Questions and Answers on a Designed Binder for Endoribonuclease YbeY

The target is endoribonuclease YbeY from Aquisalinus.

Target sequence: MPDVTPPPEPDHHLVHDVIIEHEAWGDIEPVVASCFKAVMAHDPETFCKGTVALLFTSDEAVQRLNREFLGKDKPTNVLSFPTDEDVMDHDGPIHIGDIALAYETCYREAVDKRVALKDHAAHLIFHGVLHLFGYDHEDDDEALVMEKMETDLLADMGIDDPYAD

Starting binder sequence: QTLKERILQFHIRPIRNYLLMVFRRQRASKRDVLEQVMEHFHDMLDEDEREETRRRLRRFLGRHSDEELRRPRRRR

Here is the predicted structure of the unmutated complex.
Amino acid sequence: MPDVTPPPEPDHHLVHDVIIEHEAWGDIEPVVASCFKAVMAHDPETFCKGTVALLFTSDEAVQRLNREFLGKDKPTNVLSFPTDEDVMDHDGPIHIGDIALAYETCYREAVDKRVALKDHAAHLIFHGVLHLFGYDHEDDDEALVMEKMETDLLADMGIDDPYAD
Amino acid sequence: QTLKERILQFHIRPIRNYLLMVFRRQRASKRDVLEQVMEHFHDMLDEDEREETRRRLRRFLGRHSDEELRRPRRRR
């Protein structure tokens, strides 16, 4: 018998779209896939239904994004751009938001912290994803909640607590 | 889909969000806001990218009423 499955149900998964603009990142897609698996396993009711795009790029590109979109002409390791929920197209899956990562800053930070680049990138991916889902760190209480979630997600990937002394 | 096209698609979503921010803060027409936004991002995009971005933003603006675009954003 041929293996025929019924048409798939509407997508209930958190979907990632990885774009590598700066080749020094190498094959980062498996790291992203592992991060998104961890996020969905951690809280599948919260982290489902939608698409996140991640741009793995250079310091120059991220600094330009930061300047042009946010009015801040300074380097940063990661930027998050949530989708405006009030004006959404009705076609296709919901787009949650976009994340851009700056290679040179992320690499330097990983060296300074004596961790693998891909482990540091995983932390920043979780940080960006949590921002897209409404977590923040503007005060100490919010920061502790967000840091706890990041640490728990990293632990699911076998990555040491980045906030430990 | 080429790498360049994928990168452009990545940028178009944040540019659209920026356009909404400008449109909500000003009492300018859709056309005037579109031109202001395209000028703001001019150097970030090459000529082909500018033409495609303008085309997509114009289509987006045509699909939504001024009232829809000016509705206050729900906080996260």

Every structure and every binding outcome described here was computed, not measured, so whether any of these designs really binds is unknown.

Problem: Could I trouble you to assess whether Arg56→Glu turns the starting design, the first running best, into a better or a worse binder?

Solution: A better binder, by a large predicted margin. Arg56 sits on the binder's third helix and has no steady contact with the target, and Glu56 has none either, so the interface contacts don't explain the gain. One possibility is that a negative charge relieves repulsion within this arginine-rich helix. The change is kept, and the variant becomes the running best.

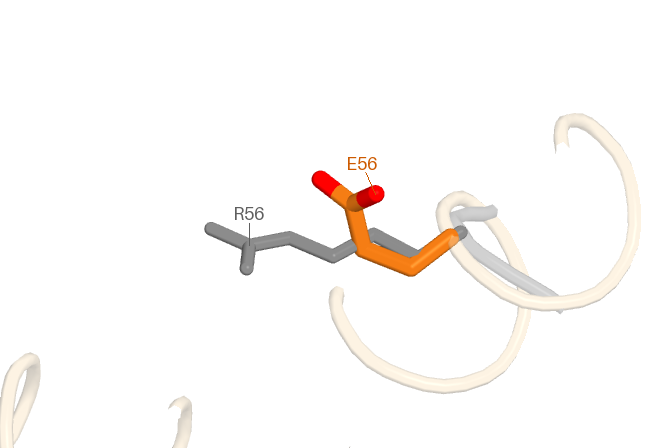
Close-up of Arg56→Glu, with the old side chain in gray and the new one in orange; the target's residues would be blue, but none is close enough to be drawn. These views use one predicted model apiece and draw its polar contacts as dashes; only those that persist from model to model count as bonds in the text.

Problem: What does Leu69→Val do to binding?

Solution: It is predicted to weaken binding greatly. Leu69, on the binder's fourth helix, only grazes the target's Val87, and Val69 has no steady contact. The modelled pose also shifts: the binder's Leu20 and Phe60 lose their packing against Val87, and Arg76 loses a salt bridge with the target's Glu85. Val branches right beside the backbone, where Leu does not, and that shape may suit this position less well. The running best keeps Leu69.

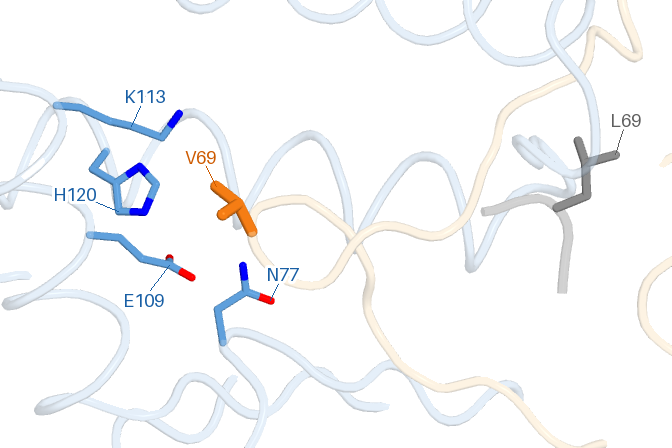
Close-up of Leu69→Val, the old binder laid onto the new pose, with the target's Asn77, Glu109, Lys113 and His120.

Problem: If the binder carried His11→Glu, would its binding to the target get stronger?

Solution: No, it would weaken instead, and the predicted loss is large. In the running best, His11 lies on the first helix and packs against the target's Leu65. With Glu11 the model no longer settles on a trustworthy placement, so no new contacts can be read. A likely reason is that a charged Glu is a poor partner for a greasy leucine. His11 stays.

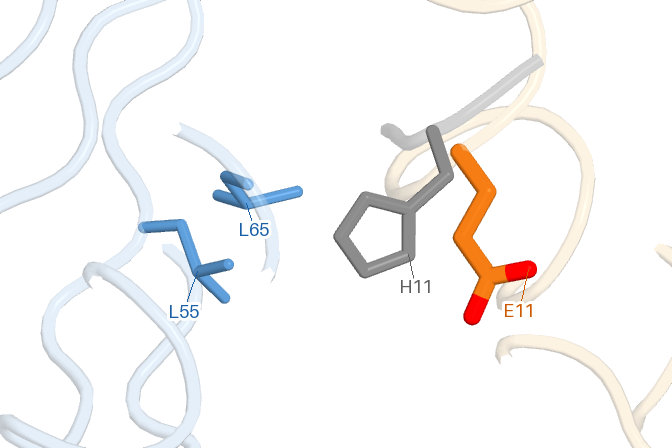
Close-up of His11→Glu, the variant laid onto the earlier design's pose, with the target's Leu55 and Leu65.

Problem: Is Leu69→Ile deleterious to binding of the target?

Solution: Yes, deleterious, according to the prediction, though not on the largest scale. Ile69 loses the faint touch that Leu69 has with the target's Val87. Elsewhere, the binder's Arg73 gains packing against the target's Asp86, while Arg76 loses its salt bridge with Glu85. Ile is as big as Leu, so size alone can't be the problem; like Val, it branches beside the backbone, which may be what this position tolerates poorly. Leu69 remains in the running best.

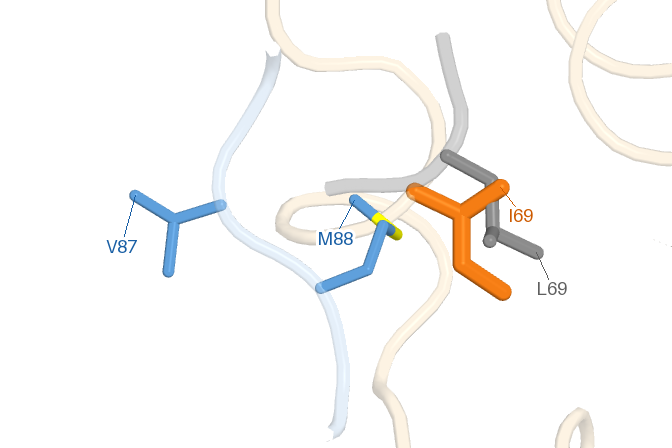
Close-up of Leu69→Ile, with the target's Val87 and Met88.

Problem: Would Met44→Ala be a step backward for this binder?

Solution: Yes, predicted binding worsens greatly. Met44, on the second helix, packs against the target's Arg64, Leu65, Glu68 and Phe69. Ala44 leaves the model without a dependable pose. The inference is simple: Ala is too short to fill the space that Met occupies among those four residues. The running best is unchanged.

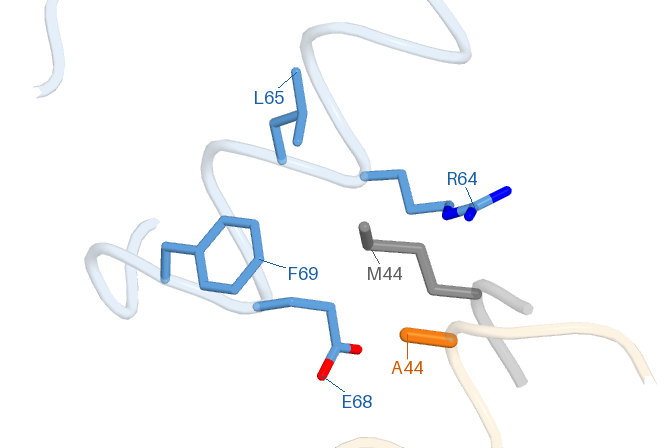
Close-up of Met44→Ala, with the target's Arg64, Leu65, Glu68 and Phe69.

Problem: What does Arg13→Ala do to the binder's affinity for the target?

Solution: Lowers it, by a large predicted amount. Arg13 is on the first helix, where its side chain forms a hydrogen bond with the target's His95, a salt bridge with Asp98, and packing against both. Ala13 can offer neither the charge nor the hydrogen bond, which probably accounts for the loss; the modelled binder no longer has a reliable position on the target. Arg13 is retained.

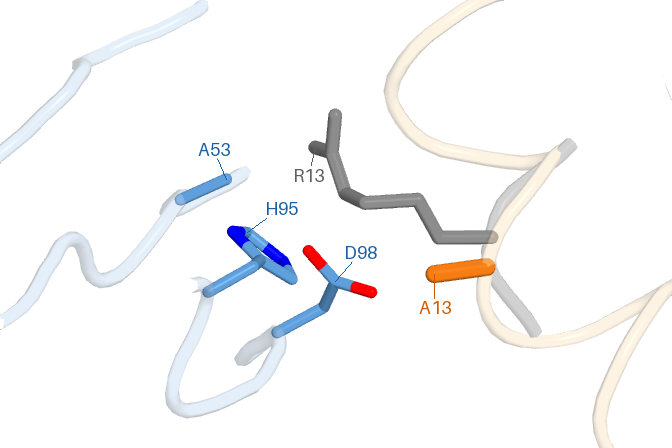
Close-up of Arg13→Ala, with the target's Ala53, His95 and Asp98.

Problem: Could I trouble you to assess whether Tyr18→Arg turns this binder into a better or a worse binder?

Solution: A worse binder, and the predicted drop is large. Tyr18, on the first helix, packs against the target's Phe69. Once Arg18 takes its place, the predicted arrangement is too uncertain to interpret. Arg lacks the aromatic ring and brings a charge, so it is probably a weaker match for Phe69. The running best goes on with Tyr18.

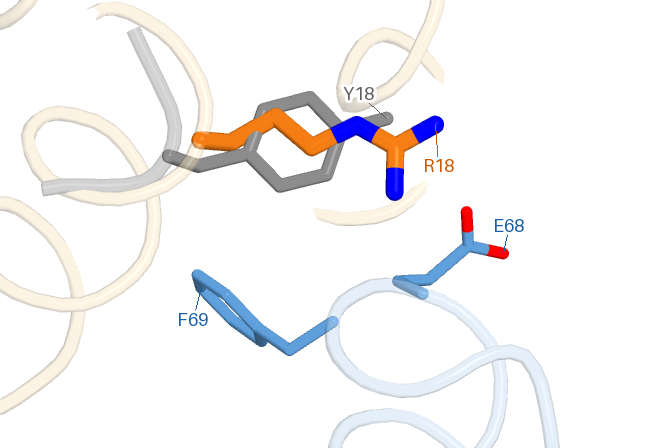
Close-up of Tyr18→Arg, the variant laid onto the earlier design's pose, with the target's Glu68 and Phe69.

Problem: What does Phe41→Tyr do to binding?

Solution: It weakens binding greatly, as far as the model can tell. Phe41 is on the second helix and packs against the target's Glu68 and Phe69. Tyr41 keeps the ring and adds only a hydroxyl group, yet the model loses confidence in where the binder sits. Perhaps that extra polar group has no comfortable place here, though the contacts alone can't confirm it. Phe41 is kept.

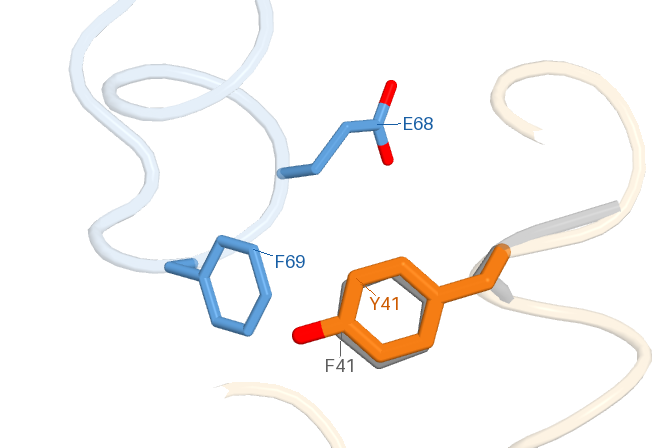
Close-up of Phe41→Tyr, the variant laid onto the earlier design's pose, with the target's Glu68 and Phe69.

Problem: If the binder carried Asn17→Asp, would its binding to the target get stronger?

Solution: No, it would weaken instead, with a large predicted loss. Asn17 lies on the first helix, and its side chain hydrogen-bonds to the backbone of the target's Pro82 and Asp84. For Asp17 the model gives no placement worth reading. Asp is close to Asn in size but negatively charged, and repulsion from the target's own Asp84 is a plausible cause. The running best keeps Asn17.

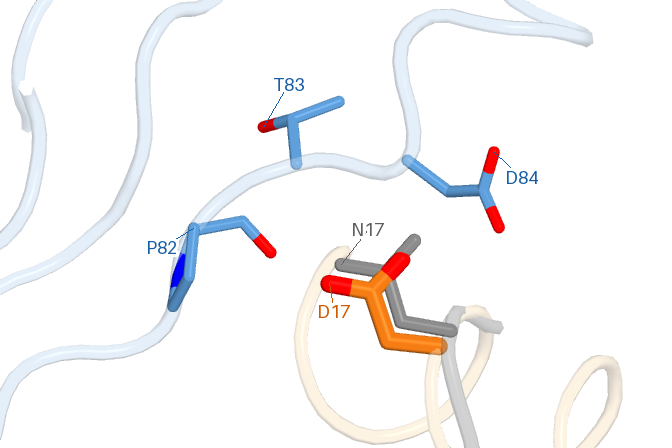
Close-up of Asn17→Asp, the variant laid onto the earlier design's pose, with the target's Pro82, Thr83 and Asp84.

Problem: Is Phe10→Val deleterious to binding of the target?

Solution: Yes, deleterious, and the predicted effect is large. Phe10, on the first helix, packs against six target residues: Ile19, Ala53, Leu54, Leu55, Asp98 and Ile99. With Val10 the predicted complex loses its definition. Val is still greasy but much smaller and has no ring, so it probably leaves much of this mostly hydrophobic patch unfilled. Phe10 stays in place.

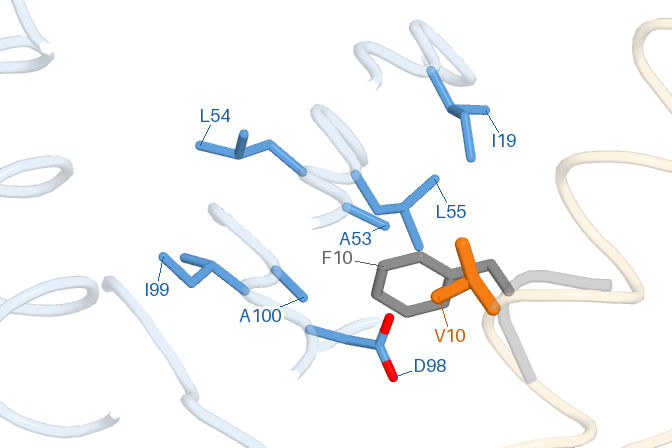
Close-up of Phe10→Val, with the target's Ile19, Ala53, Leu54, Leu55, Asp98, Ile99 and Ala100.

Problem: Would Glu68→Leu, on the binder, be a step backward?

Solution: Yes, predicted binding worsens greatly. The binder's Glu68, not to be confused with the target's Glu68, sits on the fourth helix and makes only marginal contact with the target's Val87. Leu68 yields no pose that can be trusted. A greasy side chain might be expected to suit a valine, so the contacts don't explain this result. The binder's Glu68 is left as it was.

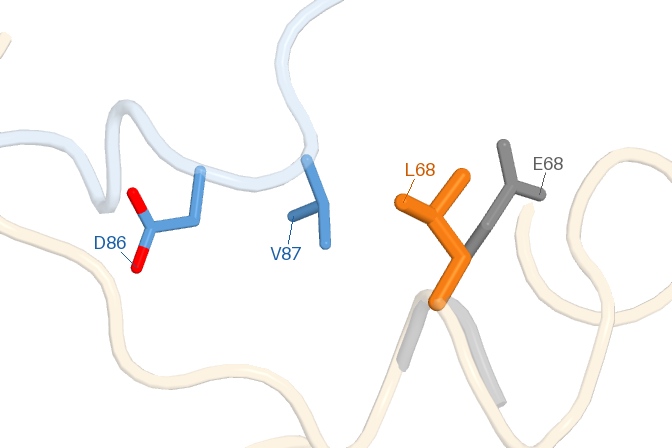
Close-up of the binder's Glu68→Leu, the variant laid onto the earlier design's pose, with the target's Asp86 and Val87.

Problem: What does Phe60→Arg do to the binder's affinity for the target?

Solution: Lowers it, and by a lot in the prediction. Phe60, on the third helix, packs against the target's Val87. Arg60 leaves the binder's position unresolved in the model. Exchanging a greasy ring for a charged chain probably removes a good partner for Val87. The running best still carries Phe60.

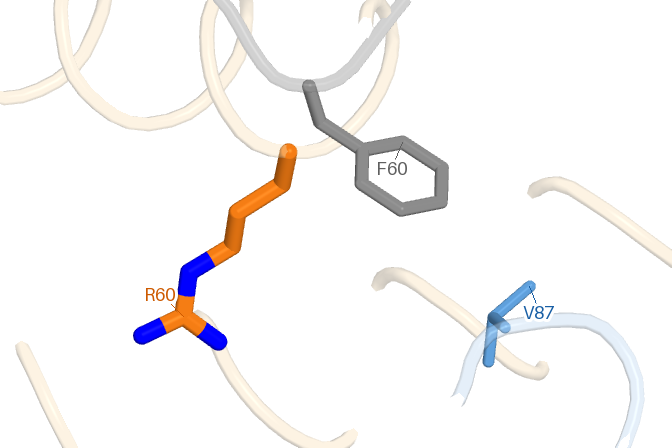
Close-up of Phe60→Arg, with the target's Val87.

Problem: Could I trouble you to assess whether Arg71→Lys turns this binder into a better or a worse binder?

Solution: Neither; it is predicted to stay comparable. Arg71 is in the loop near the end of the binder, and its side chain hydrogen-bonds to the backbone of the target's Asp86. Lys71 keeps the positive charge but has no steady contact. Since predicted binding barely moves, that hydrogen bond probably contributes little. With no gain to justify the change, the running best keeps Arg71.

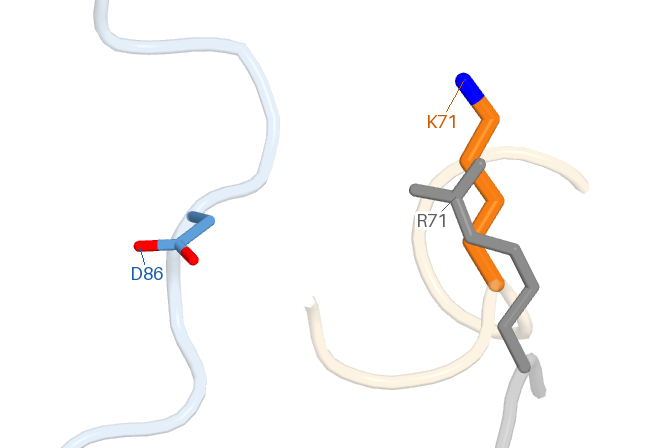
Close-up of Arg71→Lys, with the target's Asp86.

Problem: What does Ile7→Val do to binding?

Solution: It is predicted to strengthen binding, by a clear but not large step. Ile7 is on the first helix and packs against the target's Glu21, and Val7 does the same. Val is slightly smaller and may simply fit more easily, but the unchanged contact doesn't show where the gain comes from. The change is carried forward, so the running best now has Val7 alongside Glu56.

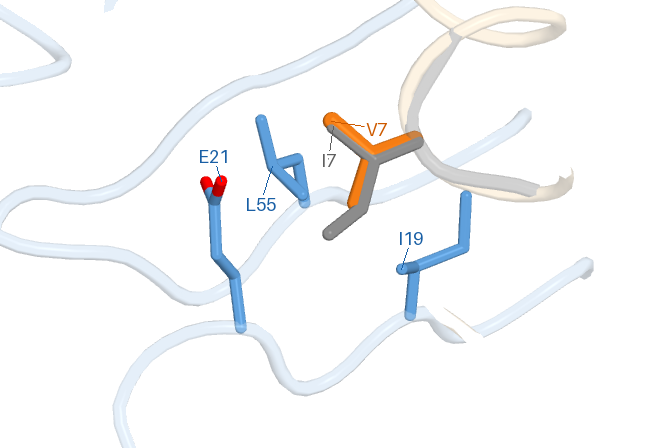
Close-up of Ile7→Val, with the target's Ile19, Glu21 and Leu55.

Problem: If the binder carried Asn17→Glu, would its binding to the target get stronger?

Solution: No, it would weaken instead, and the predicted loss is large. Asn17 hydrogen-bonds through its side chain to the backbone of the target's Pro82. Glu17 packs against Thr83 and Asp84 and hydrogen-bonds to the backbone of Asp84, but the pose shifts. Having more contacts doesn't help here, probably because Glu17 brings its negative charge close to that of Asp84. Asn17 stays in the running best.

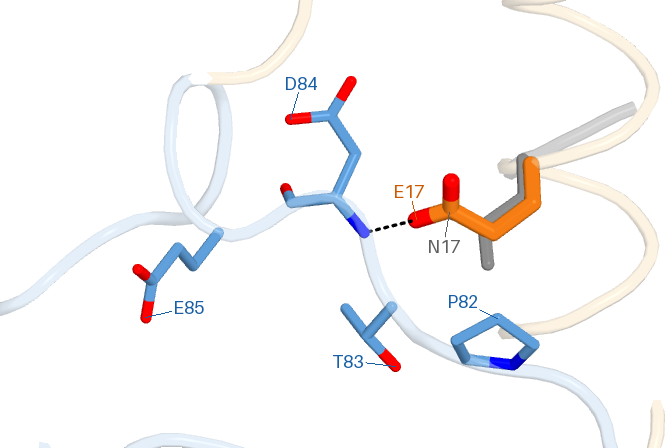
Close-up of Asn17→Glu, with the target's Pro82, Thr83, Asp84 and Glu85.

Problem: Is Pro14→Leu deleterious to binding of the target?

Solution: No; it is advantageous, with a clear predicted gain. Pro14, on the first helix, packs against the target's Phe69 and Phe81. Leu14 keeps both and adds Asp98. Elsewhere, the binder's Leu3 gains packing against the target's Glu21 and Met44 against Glu68, while Phe10 loses Leu54 and His11 loses Leu65. Leu has a longer, more flexible greasy side chain than Pro, which may let it cover more of this surface. The change is kept.

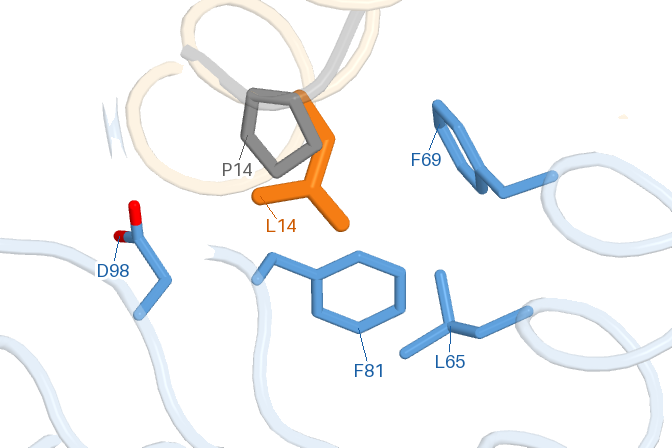
Close-up of Pro14→Leu, with the target's Leu65, Phe69, Phe81 and Asp98.

The overall best is this last variant, which carries Glu56, Val7 and Leu14 and is predicted to bind far better than the starting design.

Final binder sequence: QTLKERVLQFHIRLIRNYLLMVFRRQRASKRDVLEQVMEHFHDMLDEDEREETRRELRRFLGRHSDEELRRPRRRR

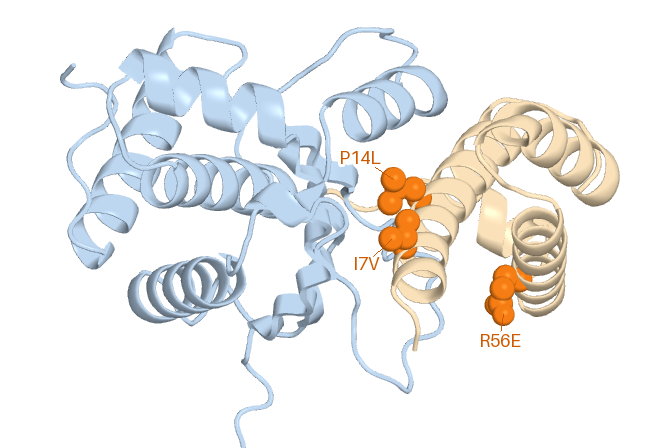
The whole final complex, with the target in pale blue, the binder in pale orange, and the side chains that differ from the start as orange spheres.

What does this target want from a binder? The predictions favor a first helix that carries much of the interface. Position 10 needs a large aromatic such as Phe to fill the patch around the target's Ile19, Ala53, Leu55 and Ile99; Val falls short. Position 13 needs Arg for His95 and Asp98. Position 14 does better with Leu than with Pro beside Phe69 and Phe81, and position 7 slightly favors the smaller Val over Ile for reasons the contacts leave open.

Around the target's Phe69, the predictions favor Tyr at position 18, Phe at 41 and a long, greasy Met at 44. Near Val87, they favor Phe at 60 and Leu at 69, where both Val and Ile do worse.

Position 17 wants a neutral, polar Asn; both acidic replacements fail in the predictions, so avoid adding negative charge beside Asp84. Position 11 also disfavors Glu. Position 71 is more forgiving, with Arg and Lys about equal. Finally, direct contact isn't the whole story: Glu is favored at position 56, which doesn't touch the target, and at position 68, which hardly does, so changes at the edge of the interface deserve testing too.